Q: The target is an Orn/Lys/Arg decarboxylase C-terminal domain-containing protein from Actinomycetota: MVEHGESLLGAALELARGLRRDIDQMPGLHVLERELLAREASHDLDELQVLIDVTGLGISGYQAADWLREHERIDIGLSDHARVLATLSMADDETSARRLRAGLQALVADAPNLPRPNPVKLPEPSELQLDSVERPRDAFFGPAESVPIGDAVGRIAAEQITPYPPGIPVVVPGERINREVIDYLLTGLEAGMVLPDPADPKLKTIRVTATER

The starting design is a 71-residue minibinder: SVLLFMSQIKEFGQALAARFMEEGDDEALQSIYDLAQDLRITYFEAQLAPEEPGEARRNAARINSELEALN

The predicted pose of the binder on its target:
Amino acid sequence: MVEHGESLLGAALELARGLRRDIDQMPGLHVLERELLAREASHDLDELQVLIDVTGLGISGYQAADWLREHERIDIGLSDHARVLATLSMADDETSARRLRAGLQALVADAPNLPRPNPVKLPEPSELQLDSVERPRDAFFGPAESVPIGDAVGRIAAEQITPYPPGIPVVVPGERINREVIDYLLTGLEAGMVLPDPADPKLKTIRVTATER
Amino acid sequence: SVLLFMSQIKEFGQALAARFMEEGDDEALQSIYDLAQDLRITYFEAQLAPEEPGEARRNAARINSELEALN
């Protein structure tokens, strides 16, 4: 009944374990949380998720994910300023694993030829707790204007800004914008972050609630 | 765990983004906003300490539970 499914899971787990070992030995790559996975017997599905720190290559996870998609047709499901997450499933086999392994080796070889962005400035947790000044829908649908990004700090956002990937909103309409979030977004854009939701996806301008005097 | 939470982040972010624009009472809206801030904070804390997943793991479990309560 479920014996076939357990055999496929076991095979996928062995692929993931082999990938973790091989990837962690590639220059400039580091697989995270390997030791903790070995201790948590109830986390077999977590073991299928291979989290790879790419900062040793001198590039961002955004760059690494884009490179793998463009050059190797490998779709990395999650990336950020420092990491990519490769998720295996029971549909993966030795061919899938070989493609990922070879693609990452090719990335390591090509990384010196890639642009070197300035480091992404990651906000402290307290700097992410923006003040909610207006209801999101009121700020979004109310009177608004576009201002240069240099004038954004202290203004109230009239649009949502969600880096993609990973898809976490860092600004919601109605929140007061601070310097640290802007620095994160601008340095992230330089490092390959994509912002699909603001009216200006390059944030030369940003939508803020209109000022009335 | 932290890895499971990180793999679910995109889905959670999209679901929360859609909920902000819905009309609802102020209490429901505040709950959605609080979870969005918790998601934001927990993700960035995990990024700051990627080799020390204990606190992020506990926060991820709590956030998952609260998101399920919101439907």
């Amino acid at each position: 009944m479920v014996e076939h499914g357990e055999s496929l899971l076991g095979a996928a787990l062995e692929l993931a374990r082999g990938l973790r070992r091989d990837i962690d030995q590639m220059p400039g790559l580091h697989v995270l949380e390997r030791e903790l996975l070995a201790r948590e017997a109830s986390h077999d599905l977590d073991e299928l998720q291979v989290l790879i720190d790419v900062t040793g290559l001198g590039i961002s996870g955004y760059q690494a994910a884009d490179w793998l998609r463009e050059h190797e047709r490998i779709d990395i499901g999650l990336s950020d300023h420092a990491r990519v997450l490769a998720t295996l499933s029971m549909a993966d086999d030795e061919t899938s694993a070989r493609r990922l392994r070879a693609g990452l080796q090719a990335l390591v070889a090509d990384a010196p030829n890639l642009p070197r962005p300035n480091p992404v400035k990651l906000p402290e947790p307290s700097e992410l707790q923006l003040d909610s000044v207006e209801r999101p829908r009121d700020a979004f649908f109310g009177p608004a204007e576009s201002v240069p990004i240099g004038d954004a700090v202290g203004r109230i956002a009239a649009e949502q800004i969600t880096p993609y990937p990973p898809g976490i909103p860092v600004v919601v309409p109605g929140e007061r914008i601070n310097r640290e979030v802007i620095d994160y977004l601008l340095t992230g854009l330089e490092a390959g972050m994509v912002l699909p939701d603001p009216a200006d996806p390059k944030l030369k301008t940003i939508r803020v609630t209109a000022t009335e005097r | 765990s932290v890895l499971l939470f990180m793999s679910q982040i995109k889905e959670f972010g999209q679901a929360l983004a859609a909920r902000f624009m819905e009309e609802g009472d102020d209490e429901a809206l505040q709950s959605i906003y609080d979870l969005a801030q918790d998601l934001r904070i927990t993700y960035f804390e995990a990024q700051l300490a990627p080799e020390e997943p204990g606190e992020a793991r506990r926060n991820a479990a709590r956030i998952n539970s609260e998101l399920e309560a919101l439907n």

Where do they meet?

A: The binder's first two helices lie across a target loop that includes Pro166, Ile168 and Val172. Hydrophobic patches around target Leu51, Leu128 and Phe140 extend the site, alongside charged Asp80, Arg137 and Glu175. All structures and binding changes here are computed by a model, not measured. Each trial makes substitutions in the best binder so far, the template.

Q: Would lysine 10 to serine with alanine 36 to isoleucine compromise the binder's hold?

A: Unlikely; the hold is predicted to tighten, and both enter the template. In helix 1, Lys10's backbone hydrogen bond with target Pro166 gives way to a light touch from serine. In helix 2, Ile36 just reaches target Pro169 and Val172, where alanine has no lasting contact. Extra hydrophobic bulk may suit that loop, but neither substitution can be credited alone.

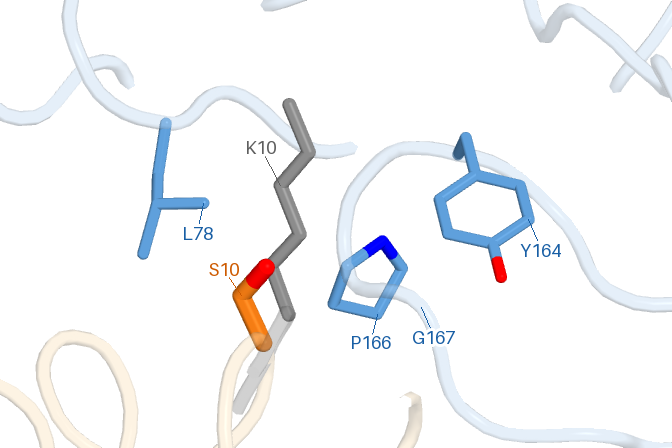
Lysine 10 to serine near target Pro166 and Gly167, with the old side chain gray, the new orange and target residues blue. Only one of the repeated predictions is pictured each time, with dashes for its possible hydrogen bonds; the text counts only contacts that most of the models share.

Q: Would glutamate 23 to methionine leave binding any different?

A: Yes, it is predicted to be weaker, so glutamate stays. Glu23, ending helix 1, makes a backbone hydrogen bond to target Arg137, which methionine only grazes. A negative charge probably suits that arginine better.

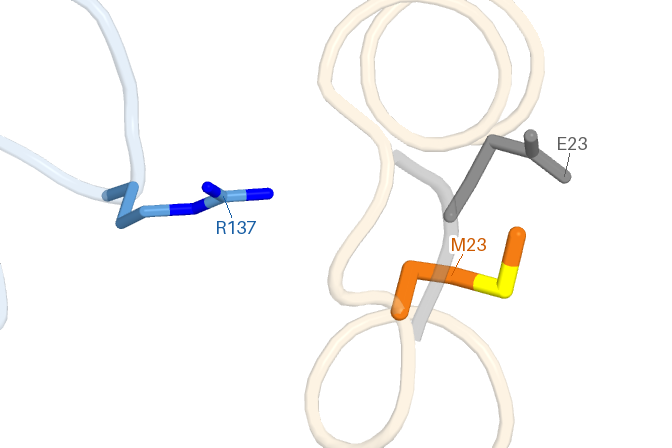
Glutamate 23 to methionine beside target Arg137.

Q: Where does leucine 3 to glutamine stand against the template?

A: Level in predicted binding, and it is not kept. Leu3 rests against target Gln49, Leu51 and Leu85, while glutamine only brushes Gln49, so that packing appears dispensable.

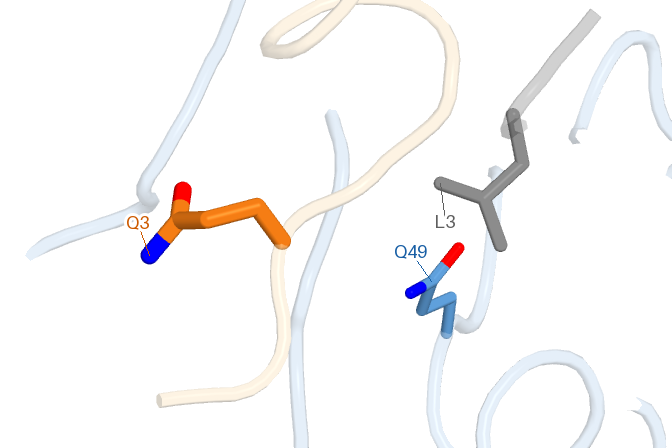
Leucine 3 to glutamine near target Gln49, with the old binder overlaid on the new pose.

Q: Does tyrosine 33 to threonine outperform the template?

A: No, they are modelled to perform alike, and tyrosine stays. The shorter threonine loses hydrogen bonds to target Glu175 and the Leu130 backbone. New contacts elsewhere, including binder Ala17 against target Pro169, may compensate.

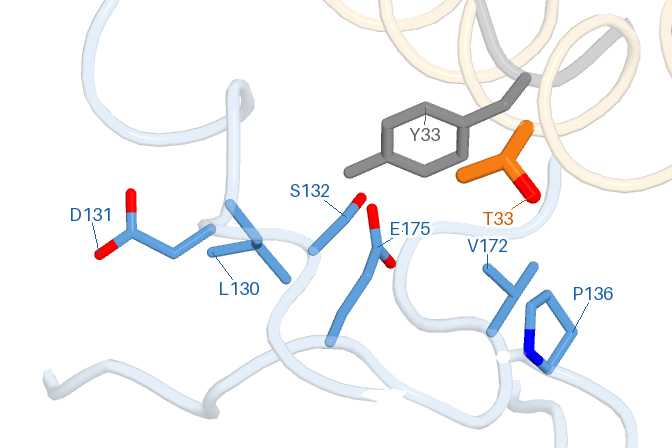
Tyrosine 33 to threonine among target Leu130, Ser132, Val172 and Glu175.

Q: Is glutamate 23 to tryptophan with isoleucine 36 to methionine expected to enhance or reduce affinity?

A: It is expected to reduce it, and both are dropped. Met36 sits more fully against target Pro169 and Val172, but Trp23 loses the backbone hydrogen bond to target Arg137. Given the earlier methionine result at 23, losing glutamate is the likelier cause, though this trial cannot separate the two.

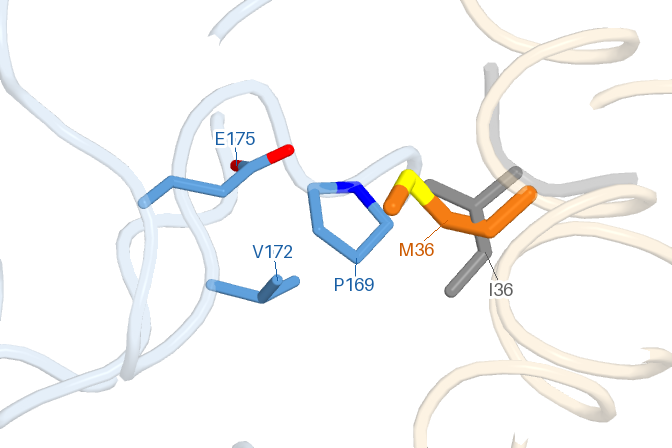
Isoleucine 36 to methionine beside target Pro169 and Val172.

Q: Were the binder to carry methionine 21 to tyrosine, how would it fare?

A: Worse, by prediction, so methionine stays. Met21 nestles against target Phe140 and Pro173; tyrosine leaves both and merely skims target Gln160. A flexible nonpolar chain seems to fit this patch better than a rigid ring.

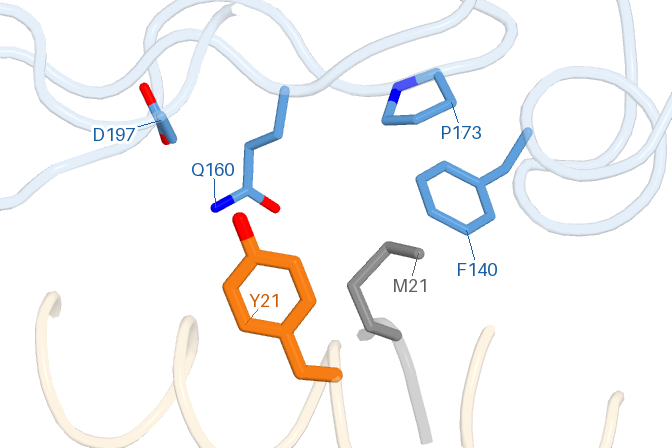
Methionine 21 to tyrosine near target Phe140, Gln160 and Pro173.

Q: Would alanine 46 to tryptophan loosen the binder's grip?

A: Unlikely; the computed grip tightens, and Trp46 joins the template. Alanine makes no steady contact from this spot on helix 2, whereas tryptophan reaches target Leu51, Leu78 and Arg83. Its broad ring plausibly covers the leucines well enough to outweigh packing lost by binder Leu3 and Met6.

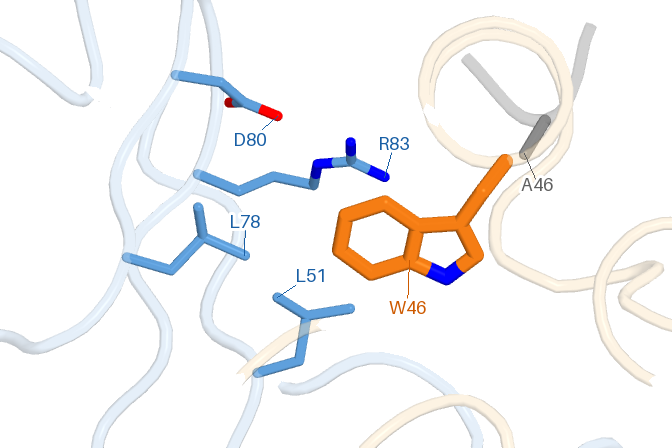
Alanine 46 to tryptophan among target Leu51, Leu78 and Arg83.

Q: Would glutamine 30 to isoleucine make the binder bind any differently?

A: Essentially no differently, the model predicts, and the template stands. Neither side chain holds a contact with the target in this pose.

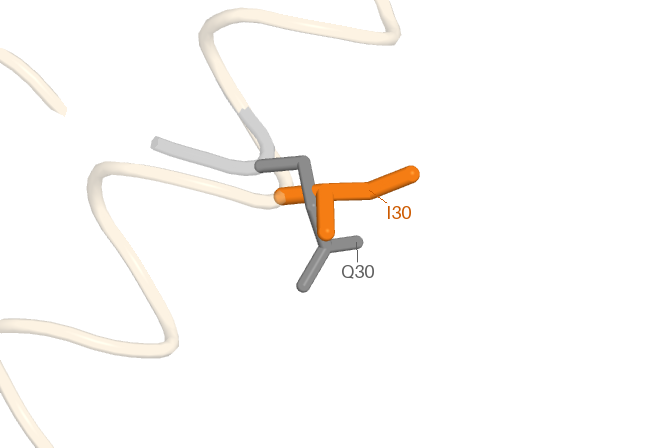
Glutamine 30 to isoleucine, with no target residue close enough to draw.

Q: Where does leucine 4 to isoleucine rank relative to the template?

A: Level in the predictions, so leucine remains. Leu4 grazes target Asp46 and Gln49, while isoleucine leans on target Leu45, a small hydrophobic contact that apparently adds little.

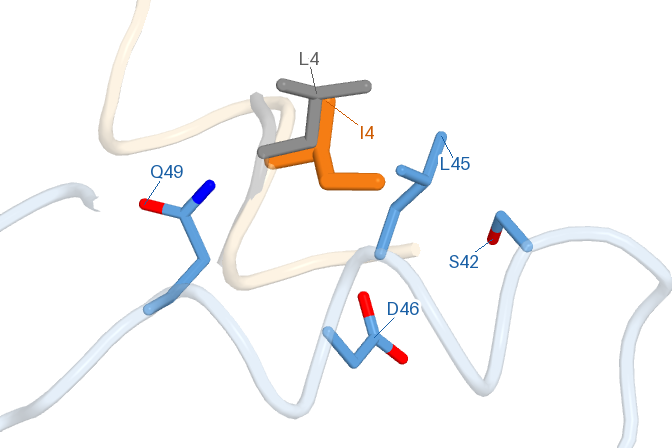
Leucine 4 to isoleucine near target Leu45, Asp46 and Gln49.

Q: Does arginine 57 to lysine beat the template at binding?

A: No, they are predicted to perform alike, and arginine stays. From helix 3, Arg57 only brushes target Arg39 and Glu40, so lysine, which keeps the charge without steady contact, has little to lose.

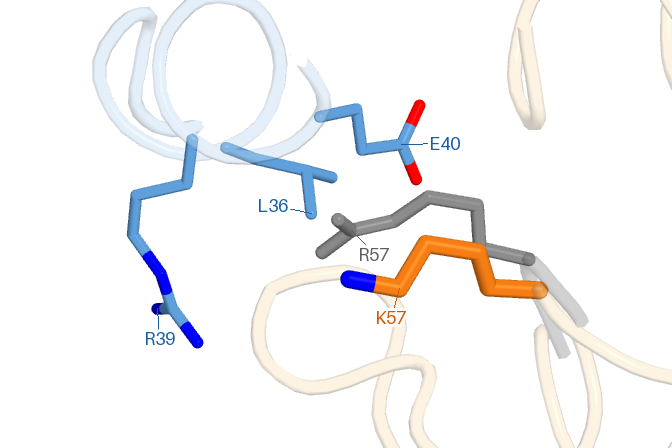
Arginine 57 to lysine near target Arg39 and Glu40.

Q: Should glutamate 45 to phenylalanine raise or lower affinity?

A: It is expected to do neither, and is not kept. Both side chains lie against target Pro125 from helix 2, and the aromatic ring finds no additional partner.

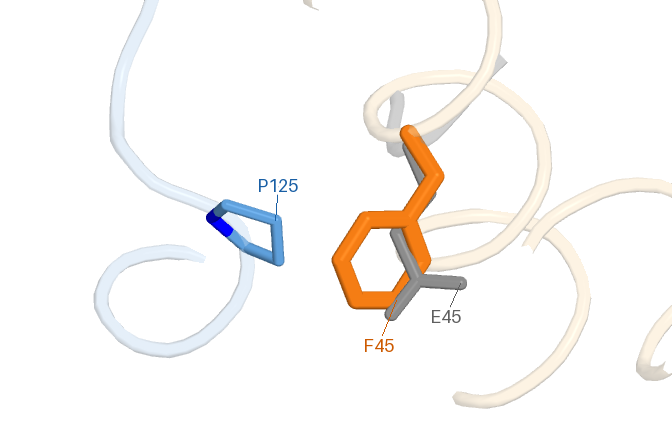
Glutamate 45 to phenylalanine beside target Pro125.

Q: How would the binder fare with leucine 29 to methionine?

A: On par with the template, by prediction, so leucine stays. Either residue rests on target Pro136, which seems to accept both similarly sized nonpolar chains.

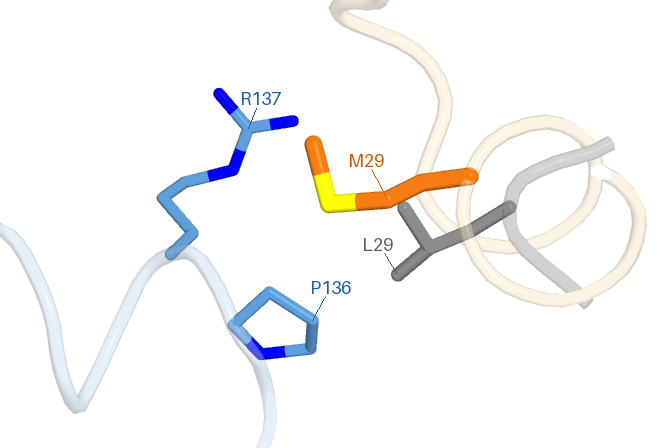
Leucine 29 to methionine near target Pro136 and Arg137.

Q: Would phenylalanine 20 to alanine compromise the hold?

A: Unlikely; the predicted hold becomes far tighter, and Ala20 enters the template. Phe20, in helix 1, presses on target Pro136 and Val172, while alanine scarcely reaches target Arg137. The binder shifts, bringing its Leu3 onto target Leu78 and its Ser1 and Leu4 to target Gln49. The bulky ring may have obstructed a better overall fit, despite its own contacts.

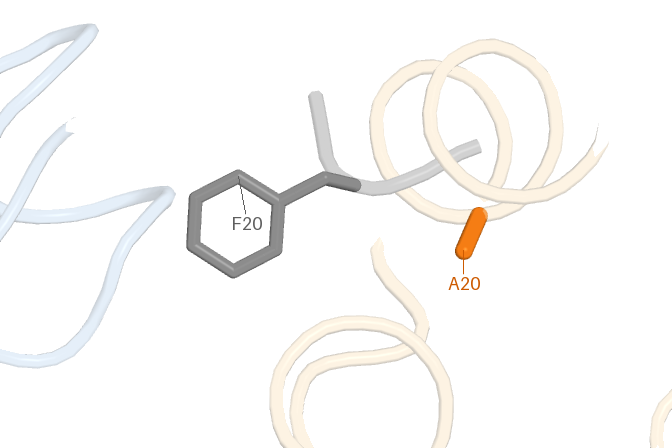
Phenylalanine 20 to alanine, with the old binder overlaid on the new pose and no target residue close enough to draw.

Q: Would alanine 15 to glutamine with glycine 24 to glutamate change binding?

A: Yes, it is predicted to be far weaker, and both are dropped. Position 15 has no steady target contact either way. In the binder's loop, Gly24 grazes target Arg137, whereas glutamate forms a salt bridge with it and a backbone hydrogen bond to target Arg135. But the pose shifts, and binder Ser1 and Leu4 lose contacts with target Gln49. The local gain may cost the wider fit, though neither substitution is tested alone.

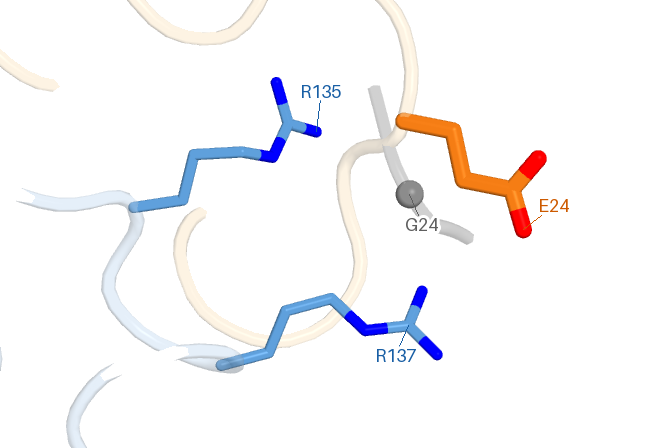
Glycine 24 to glutamate near target Arg135 and Arg137, with the old binder overlaid on the new pose.

Q: Where does leucine 3 to arginine with arginine 40 to methionine stand?

A: Behind the template in predicted binding, so neither is kept. Position 3 trades target Leu78 for Pro166. Arg40, in helix 2, hydrogen-bonds to the target backbone at Leu128, Pro169 and Val170 and forms a salt bridge with target Glu175. Methionine packs more widely but replaces none of these bonds. That loss is a plausible cause, although Arg3 may contribute.

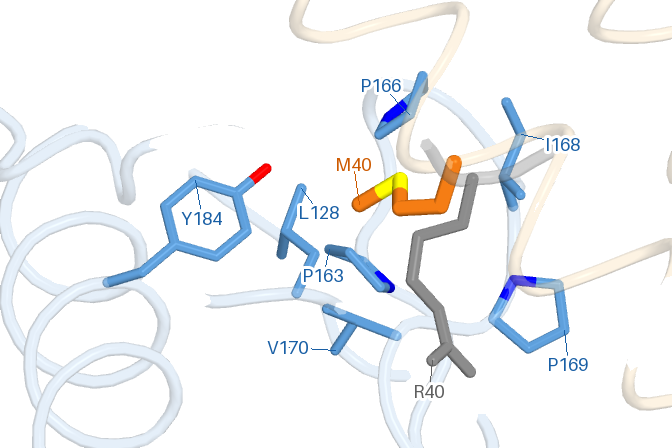
Arginine 40 to methionine among target Leu128, Pro169, Val170 and Tyr184.

Q: Does glutamate 45 to glutamine with leucine 48 to valine outperform the template?

A: No, their computed binding is alike, and the template stands. Gln45 keeps the contact with target Pro125, while the shorter Val48 mostly withdraws from it at no evident cost.

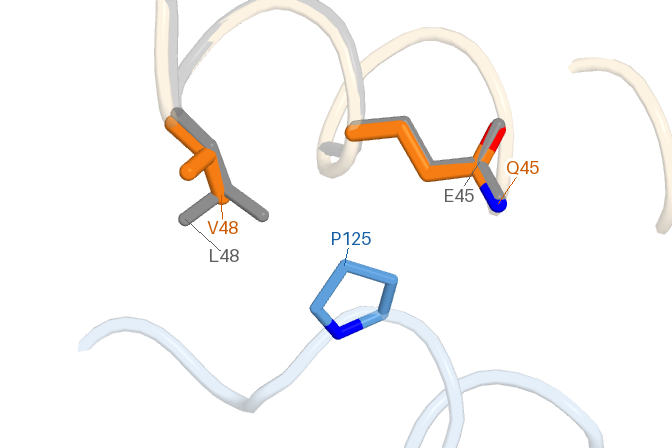
Glutamate 45 to glutamine and leucine 48 to valine beside target Pro125.

Q: Is proline 53 to lysine expected to enhance or reduce affinity?

A: Neither is expected, so proline stays. In helix 3, Pro53 lies against target Arg34 and Glu35, and lysine against target Glu33 instead, apparently an even exchange.

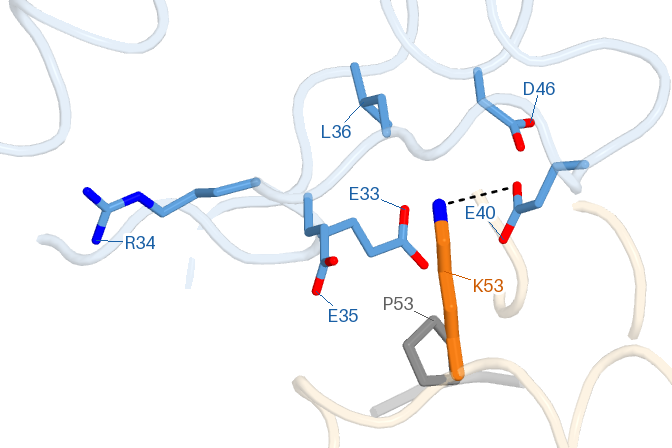
Proline 53 to lysine near target Glu33, Arg34 and Glu35.

Q: Which design is best overall?

A: The one carrying Ser10, Ala20, Ile36 and Trp46, with a confidently modelled interface and predicted binding far better than the start: SVLLFMSQISEFGQALAARAMEEGDDEALQSIYDLIQDLRITYFEWQLAPEEPGEARRNAARINSELEALN

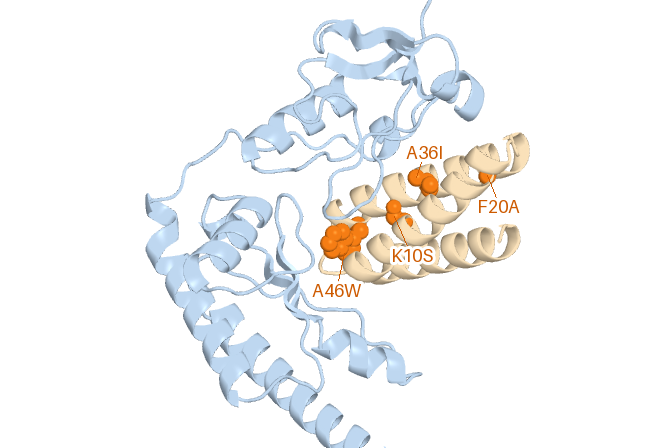
The final complex, with the target pale blue, the binder pale orange and side chains that differ from the start as orange spheres.

Q: What does this target want from a binder?

A: Along helix 2, the predictions favor tryptophan at 46 against target Leu51 and Arg83, and probably arginine at 40 to bond with the target's backbone and Glu175. Binder Tyr43 hydrogen-bonds to target Asp80, and binder Phe44 meets target Leu128 and Tyr184, though neither is varied. Binder Ile36 and Ser10 are favored as a pair.

On helix 1, they favor small alanine at 20, flexible methionine at 21 against target Phe140, and glutamate at 23, tested only before the pose shifts. Binder positions 4, 29, 30, 33, 45, 48, 53 and 57 tolerate the substitutions tried, without predicted gain. The predictions argue against phenylalanine at 20, tyrosine at 21, methionine at 23, and the pairs Trp23 with Met36, Gln15 with Glu24, and Arg3 with Met40. A new local contact is best judged by what happens across the whole interface.